Mutations at the interface between a nanobody and a BppU N-terminal domain-containing protein

The surface covered by the nanobody is a patch of β-strands bordered by loops and short helices, where numerous acidic side chains lie alongside a few aliphatic residues and arginines. It belongs to a BppU N-terminal domain-containing protein from Streptosporangiaceae, and the sequence used may represent a single domain. All structures and binding effects described here, however plausible, are computed predictions rather than measurements.

Target sequence: MAQLLKLRLIEGNDDTVELAITRNGAAVPLADADIELLLKTTEYQTDDDAVLLSRDGGEITVTDADAGLAEATLDGSLITADLTWWRCDVIDAGARHTALYGDLEVTNV

Starting nanobody: QVQLVESGGGLVQPGGSLRLSCAASGSLKSFHTVGWYRQAPGEQRESVASMTLLGETDYADSVKGRFTISRDNAKNTVALQMNSLKPEDTAVYYCHALRVRSRVETDYWGQGTQVTVSS

Residues are numbered sequentially along each chain, not by an antibody convention. In the starting design, CDR1 lies against target Asp49, Val51 and Leu52, and CDR2 against target Glu59, Thr73 and Leu78, while CDR3 presents arginines to target Glu36, Asp47, Asp48 and Asp56. Each variant is built from, and compared with, the best design so far, called the template.

1. Arg101→Lys alters a CDR3 residue that forms salt bridges with target Glu36 and Asp47, rests against Leu52, and lies near the like charges of target Arg87 and Arg96. The mutation is predicted to be strongly deleterious and is not kept. The variant cannot be placed reliably on the target. Since lysine preserves the positive charge, the contacts do not explain so large an effect.

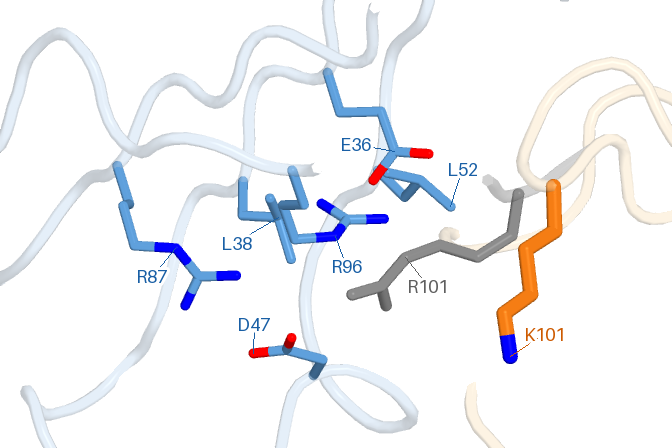
Arg101→Lys, overlaid on the template's pose, with the old side chain in gray, the new one in orange, and target residues including Glu36, Asp47 and Leu52 in blue. Throughout, dashed lines are the polar contacts of just the one model drawn; a bond that most other predictions lack is treated as absent in the text.

2. Arg103→Met replaces a CDR3 arginine that pairs with target Asp56, hydrogen-bonds to the backbone of Asp32, and lies against Ala33, Asp34 and Ile91. This variant is a much poorer predicted binder, and the template stands. No dependable bound arrangement emerges. Methionine is long and flexible but cannot reproduce the salt bridge or donate the hydrogen bond, suggesting that the arginine's charged tip matters.

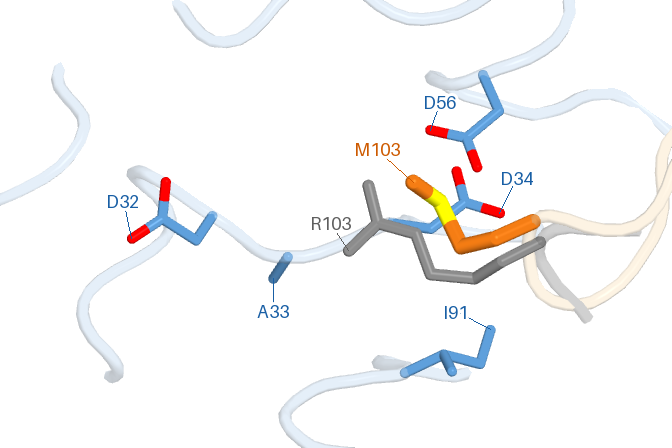
Arg103→Met, overlaid on the template's pose, with target Asp32, Asp34, Asp56 and Ile91.

3. Ser102→Asp changes the intervening CDR3 residue, which hydrogen-bonds to target Arg96 and, through its backbone, to Glu36. The predicted effect is positive, and the variant becomes the template. Aspartate retains the backbone bond and forms a salt bridge with Arg96. An acid probably suits this spot on a largely acidic surface because its immediate partner is basic.

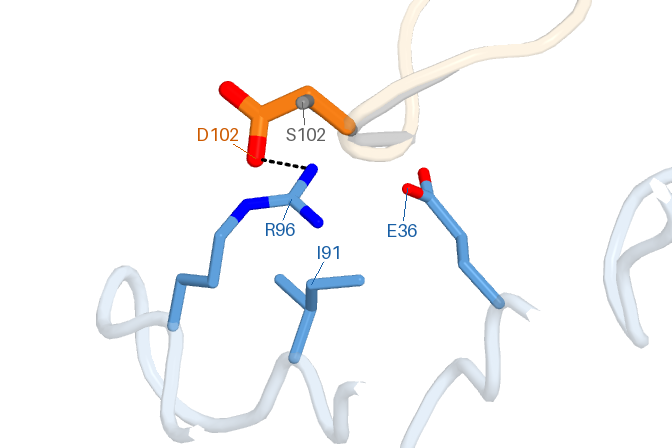
Ser102→Asp beside target Glu36, Ile91 and Arg96.

4. Ser27→Asp falls in CDR1, where serine lies against target Asp49 and shares a main-chain hydrogen bond with Asp48. It is predicted to be harmful, so serine stays. The aspartate only grazes Asp49, the main-chain bond disappears, and binder His32 loses a hydrogen bond to target Ser54. Repulsion from the two target aspartates plausibly displaces the loop.

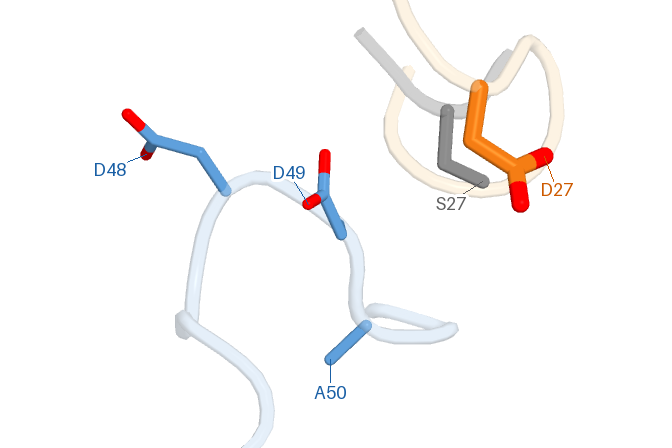
Ser27→Asp beside target Asp48, Asp49 and Ala50.

5. Lys29→Ile replaces a CDR1 lysine that rests on target Val51 and Leu78 while its backbone hydrogen-bonds to that of Leu52. The result is a poorer predicted binder, which is set aside. Isoleucine maintains both hydrophobic contacts but loses the hydrogen bond. Its branch at the β-carbon, immediately beside the main chain, may hinder the backbone pairing.

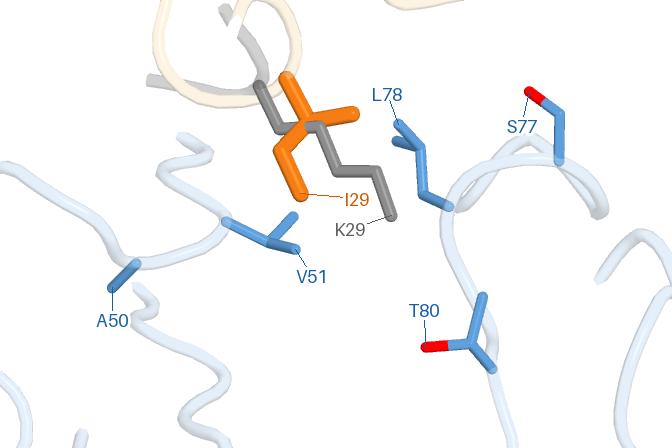
Lys29→Ile among target Val51, Ser77, Leu78 and Thr80.

6. Arg101→Tyr puts an aromatic ring in place of the arginine that bridges target Glu36 and Asp47. The predicted effect is strongly negative, and the template is unchanged. The variant has no well-defined position on the target. Losing both salt bridges is a likely contributor, although charge cannot be the whole explanation, since lysine also fared badly in the starting design.

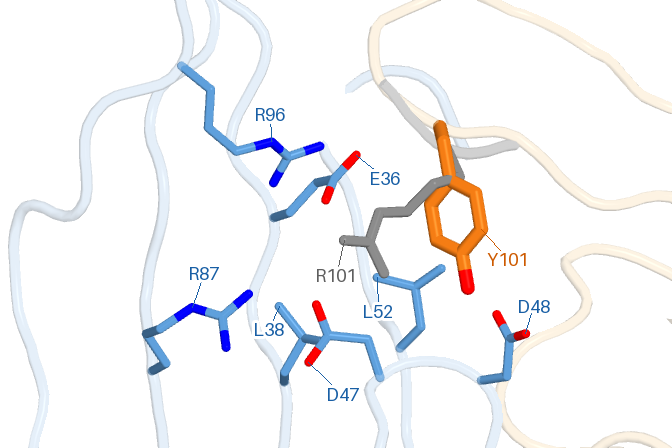
Arg101→Tyr, overlaid on the template's pose, with target Glu36, Asp47, Asp48 and Leu52.

7. Lys29→Leu again changes the lysine that lies on target Val51 and Leu78 and pairs with the backbone of Leu52. It is predicted to be beneficial and enters the template. Leucine preserves all these interactions. Nearby, binder His32 exchanges its hydrogen bond to target Ser54 for one to the Gly57 backbone and no longer packs against Glu59, while binder Leu53 gains contact with target Leu53. Leucine probably suits the nonpolar patch better than lysine does and, unlike isoleucine, branches far enough from the main chain to leave the pairing intact.

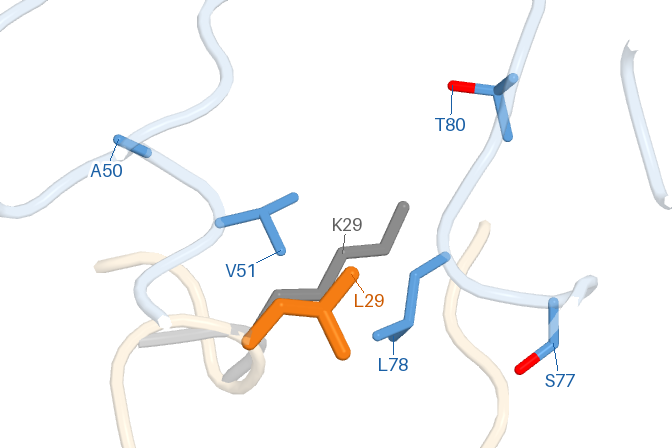
Lys29→Leu among target Val51, Ser77, Leu78 and Thr80.

8. Arg101→Lys is now made in a template carrying Asp102 and Leu29, where the arginine still bridges target Glu36 and Asp47 and touches Leu52. Here the mutation is predicted to be neutral, and it is not adopted. Lysine reproduces the salt bridges and packing, and remains near target Arg87 and Arg96. The contrast with variant 1 suggests that tolerance depends on the rest of the binder. Asp102, Leu29 or both may steady the complex enough for either cation to serve.

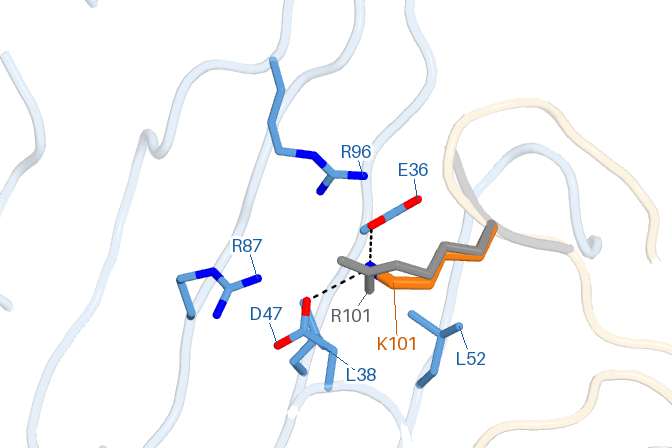
Arg101→Lys with target Glu36, Asp47, Leu52, Arg87 and Arg96.

9. Val100→Lys introduces a positive charge where a CDR3 valine sits against target Asp56 and Gly57. The change is predicted to be harmless but brings no gain, so valine remains. Lysine merely brushes target Leu52, Ser54, Asp56 and Gly57, forming no salt bridge. The valine's packing may contribute little, and proximity to an acid evidently does not guarantee an ion pair.

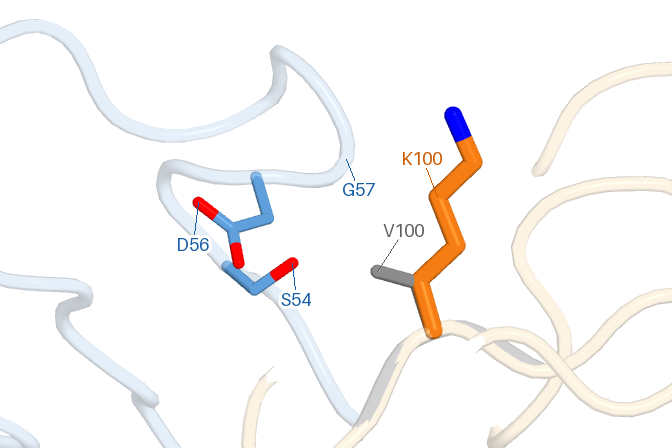
Val100→Lys near target Ser54, Asp56 and Gly57.

10. Leu29→Tyr enlarges the CDR1 side chain that covers target Val51 and Leu78. The predicted effect is negative, and leucine is retained. Tyrosine touches the same residues and keeps the backbone bond to target Leu52, so the contacts alone do not account for the difference. A rigid ring with a polar tip may fit this aliphatic patch less well.

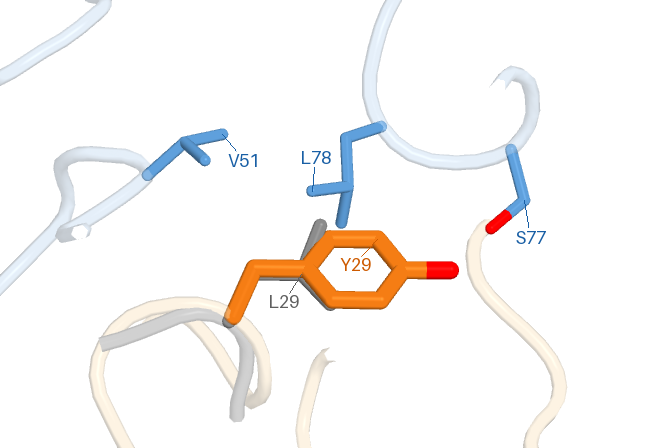
Leu29→Tyr beside target Val51, Ser77 and Leu78.

11. Leu53→Gly removes a CDR2 side chain that nestles against target Leu53, Glu59 and Leu78. This is predicted to be very harmful and is not carried forward. Glycine makes only glancing contact with target Glu59, Asp75 and Leu78. Binder His32 now touches target Leu52 but loses its bond to the Gly57 backbone. Lost hydrophobic burial is the likely cause, perhaps compounded by a more flexible loop.

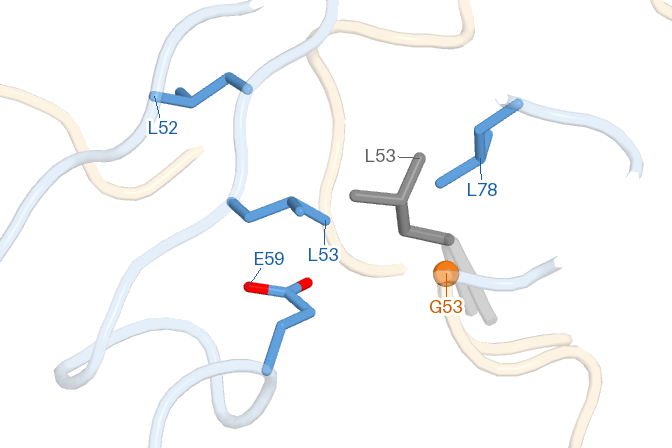
Binder Leu53→Gly with target Leu52, Leu53, Glu59 and Leu78.

12. Leu54→Arg alters the adjacent CDR2 leucine, which leans on target Glu59 and Thr73. The variant is a poorer predicted binder, leaving the template in place. Arginine still touches Thr73 and hydrogen-bonds to the backbone of target Gly58, but neither packs against Glu59 nor forms a salt bridge with it. The new bond apparently does not repay the lost packing and the cost of partly desolvating a charge.

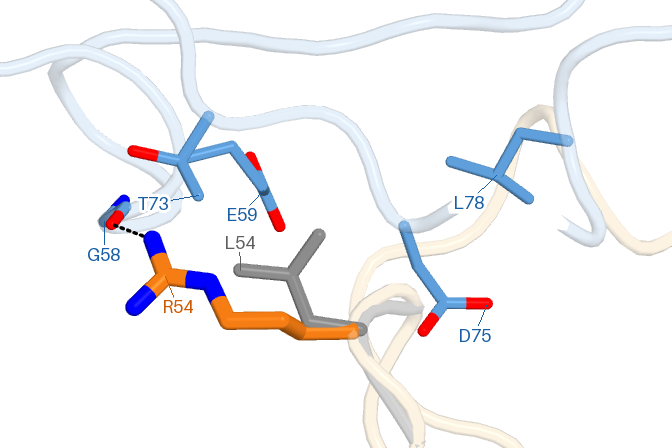
Leu54→Arg near target Gly58, Glu59 and Thr73.

13. Gly26→Thr + Thr52→Lys + Arg101→Lys changes all three CDRs. In the template, Gly26 scarcely reaches target Asp48 and Asp49, Thr52 has no persistent target contact, and Arg101 bridges target Glu36 and Asp47. The combination is predicted to be helpful and becomes the template. Thr26 rests against target Asp48, Lys52 still lacks a stable partner, and Lys101 keeps both salt bridges. The backbone of binder Ser27 gains a hydrogen bond to target Asp49, while His32 loses one to target Glu59. Closer CDR1 contact is a plausible explanation, given that Arg101→Lys alone is neutral in variant 8. However, Lys52 also adds positive charge near an acidic surface, and no single mutation can be credited.

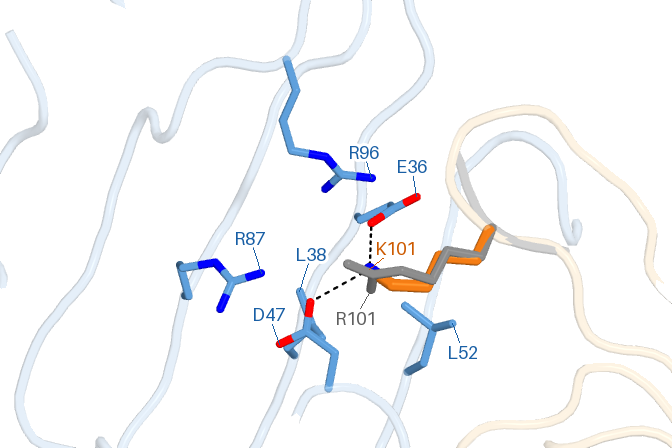
Arg101→Lys among target Glu36, Leu38, Asp47 and Leu52.

14. Leu29→Arg + Leu53→Phe + Leu54→Ile replaces three binder leucines, which respectively touch target Val51 and Leu78, Glu59 and Leu78, and Glu59 and Thr73. Together they are predicted to be strongly deleterious, and none is kept. Arg29 retains the old contacts and adds hydrogen bonds to target Thr80 and the Leu78 backbone. Phe53 extends onto target Val51, Leu52 and Leu53, and binder His32 regains its bond to Glu59. Ile54, however, only skims the surface, and binder Thr26 and Ser27 lose, respectively, the packing on target Asp48 and the backbone bonds to Asp48 and Asp49. The bulkier residues may lever CDR1 away, although the individual effects cannot be separated.

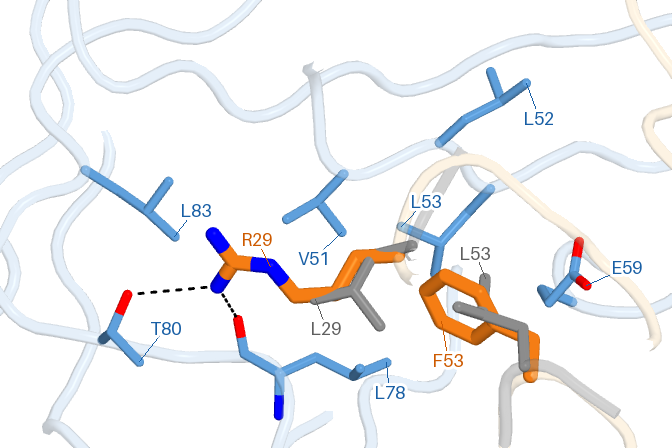
Binder Leu29→Arg + Leu53→Phe with target Val51, Leu53, Glu59, Leu78 and Thr80.

15. Ser27→Met + Leu53→Trp + Lys101→His alters the serine bonded to target Asp48 and Asp49, the leucine lying on Glu59 and Leu78, and the lysine paired with Glu36 and Asp47. The variant is a far poorer predicted binder and is discarded. No reliable complex is obtained, so its contacts are unknown. Histidine, short and mostly uncharged, probably cannot sustain the salt bridges, and the two larger side chains may crowd the interface.

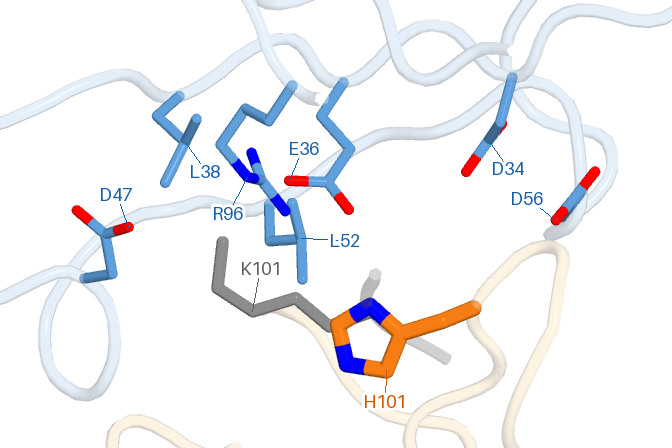
Lys101→His, overlaid on the template's pose, with target Glu36, Asp47, Leu52 and Arg96.

16. Leu53→Arg + Asp102→Arg + Arg103→Gly changes the leucine against target Glu59 and Leu78, the aspartate paired with target Arg96, and the arginine paired with target Asp56. The predicted effect is strongly negative, and the template stands. How this variant would sit on the target is uncertain. Any of the mutations could be responsible: in the template's geometry, Arg53 would bring charge to a partly nonpolar site, Arg102 would face a like charge, and Gly103 would have no side chain to offer.

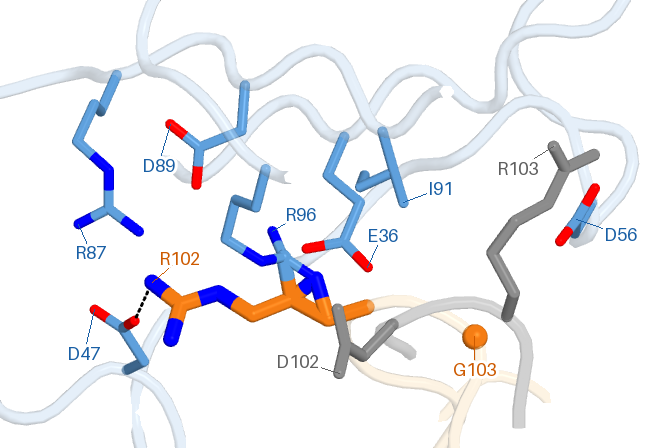
Asp102→Arg + Arg103→Gly with target Glu36, Asp56, Ile91 and Arg96.

The best design overall is variant 13, which carries Gly26→Thr + Lys29→Leu + Thr52→Lys + Arg101→Lys + Ser102→Asp. It is a much better predicted binder than the starting nanobody, and its interface is modelled with confidence.

Final nanobody: QVQLVESGGGLVQPGGSLRLSCAASTSLLSFHTVGWYRQAPGEQRESVASMKLLGETDYADSVKGRFTISRDNAKNTVALQMNSLKPEDTAVYYCHALRVKDRVETDYWGQGTQVTVSS

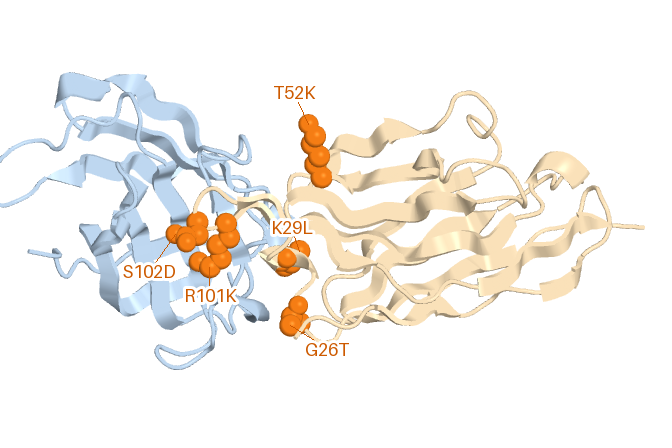
The whole final complex, with the target in pale blue, the binder in pale orange, and the side chains that differ from the start as orange spheres.

Against this target, the predictions favor a CDR3 whose charges match their local partners. Binder position 101 calls for a cation facing target Glu36 and Asp47, with lysine serving only in the templates containing Leu29 and Asp102. Position 102 favors aspartate opposite target Arg96, and position 103 an arginine reaching target Asp56. Binder Arg99 also pairs with target Asp48 but is untested, while position 100 accepts valine or lysine.

In CDR1 and CDR2, the predictions favor leucines at binder positions 29, 53 and 54, covering target Val51, Leu78, Glu59 and Thr73, together with intact backbone pairing from Ser27 to target Asp48 and from Leu29 to target Leu52. Binder Thr26 and Lys52 are supported only as part of a combination. The changes to avoid are an acid at position 27, isoleucine or tyrosine at 29, glycine at 53, arginine at 54, and uncharged residues at 101 or 103. Added bulk or extra hydrogen bonds bring no predicted advantage where they come at the expense of existing packing and backbone contacts.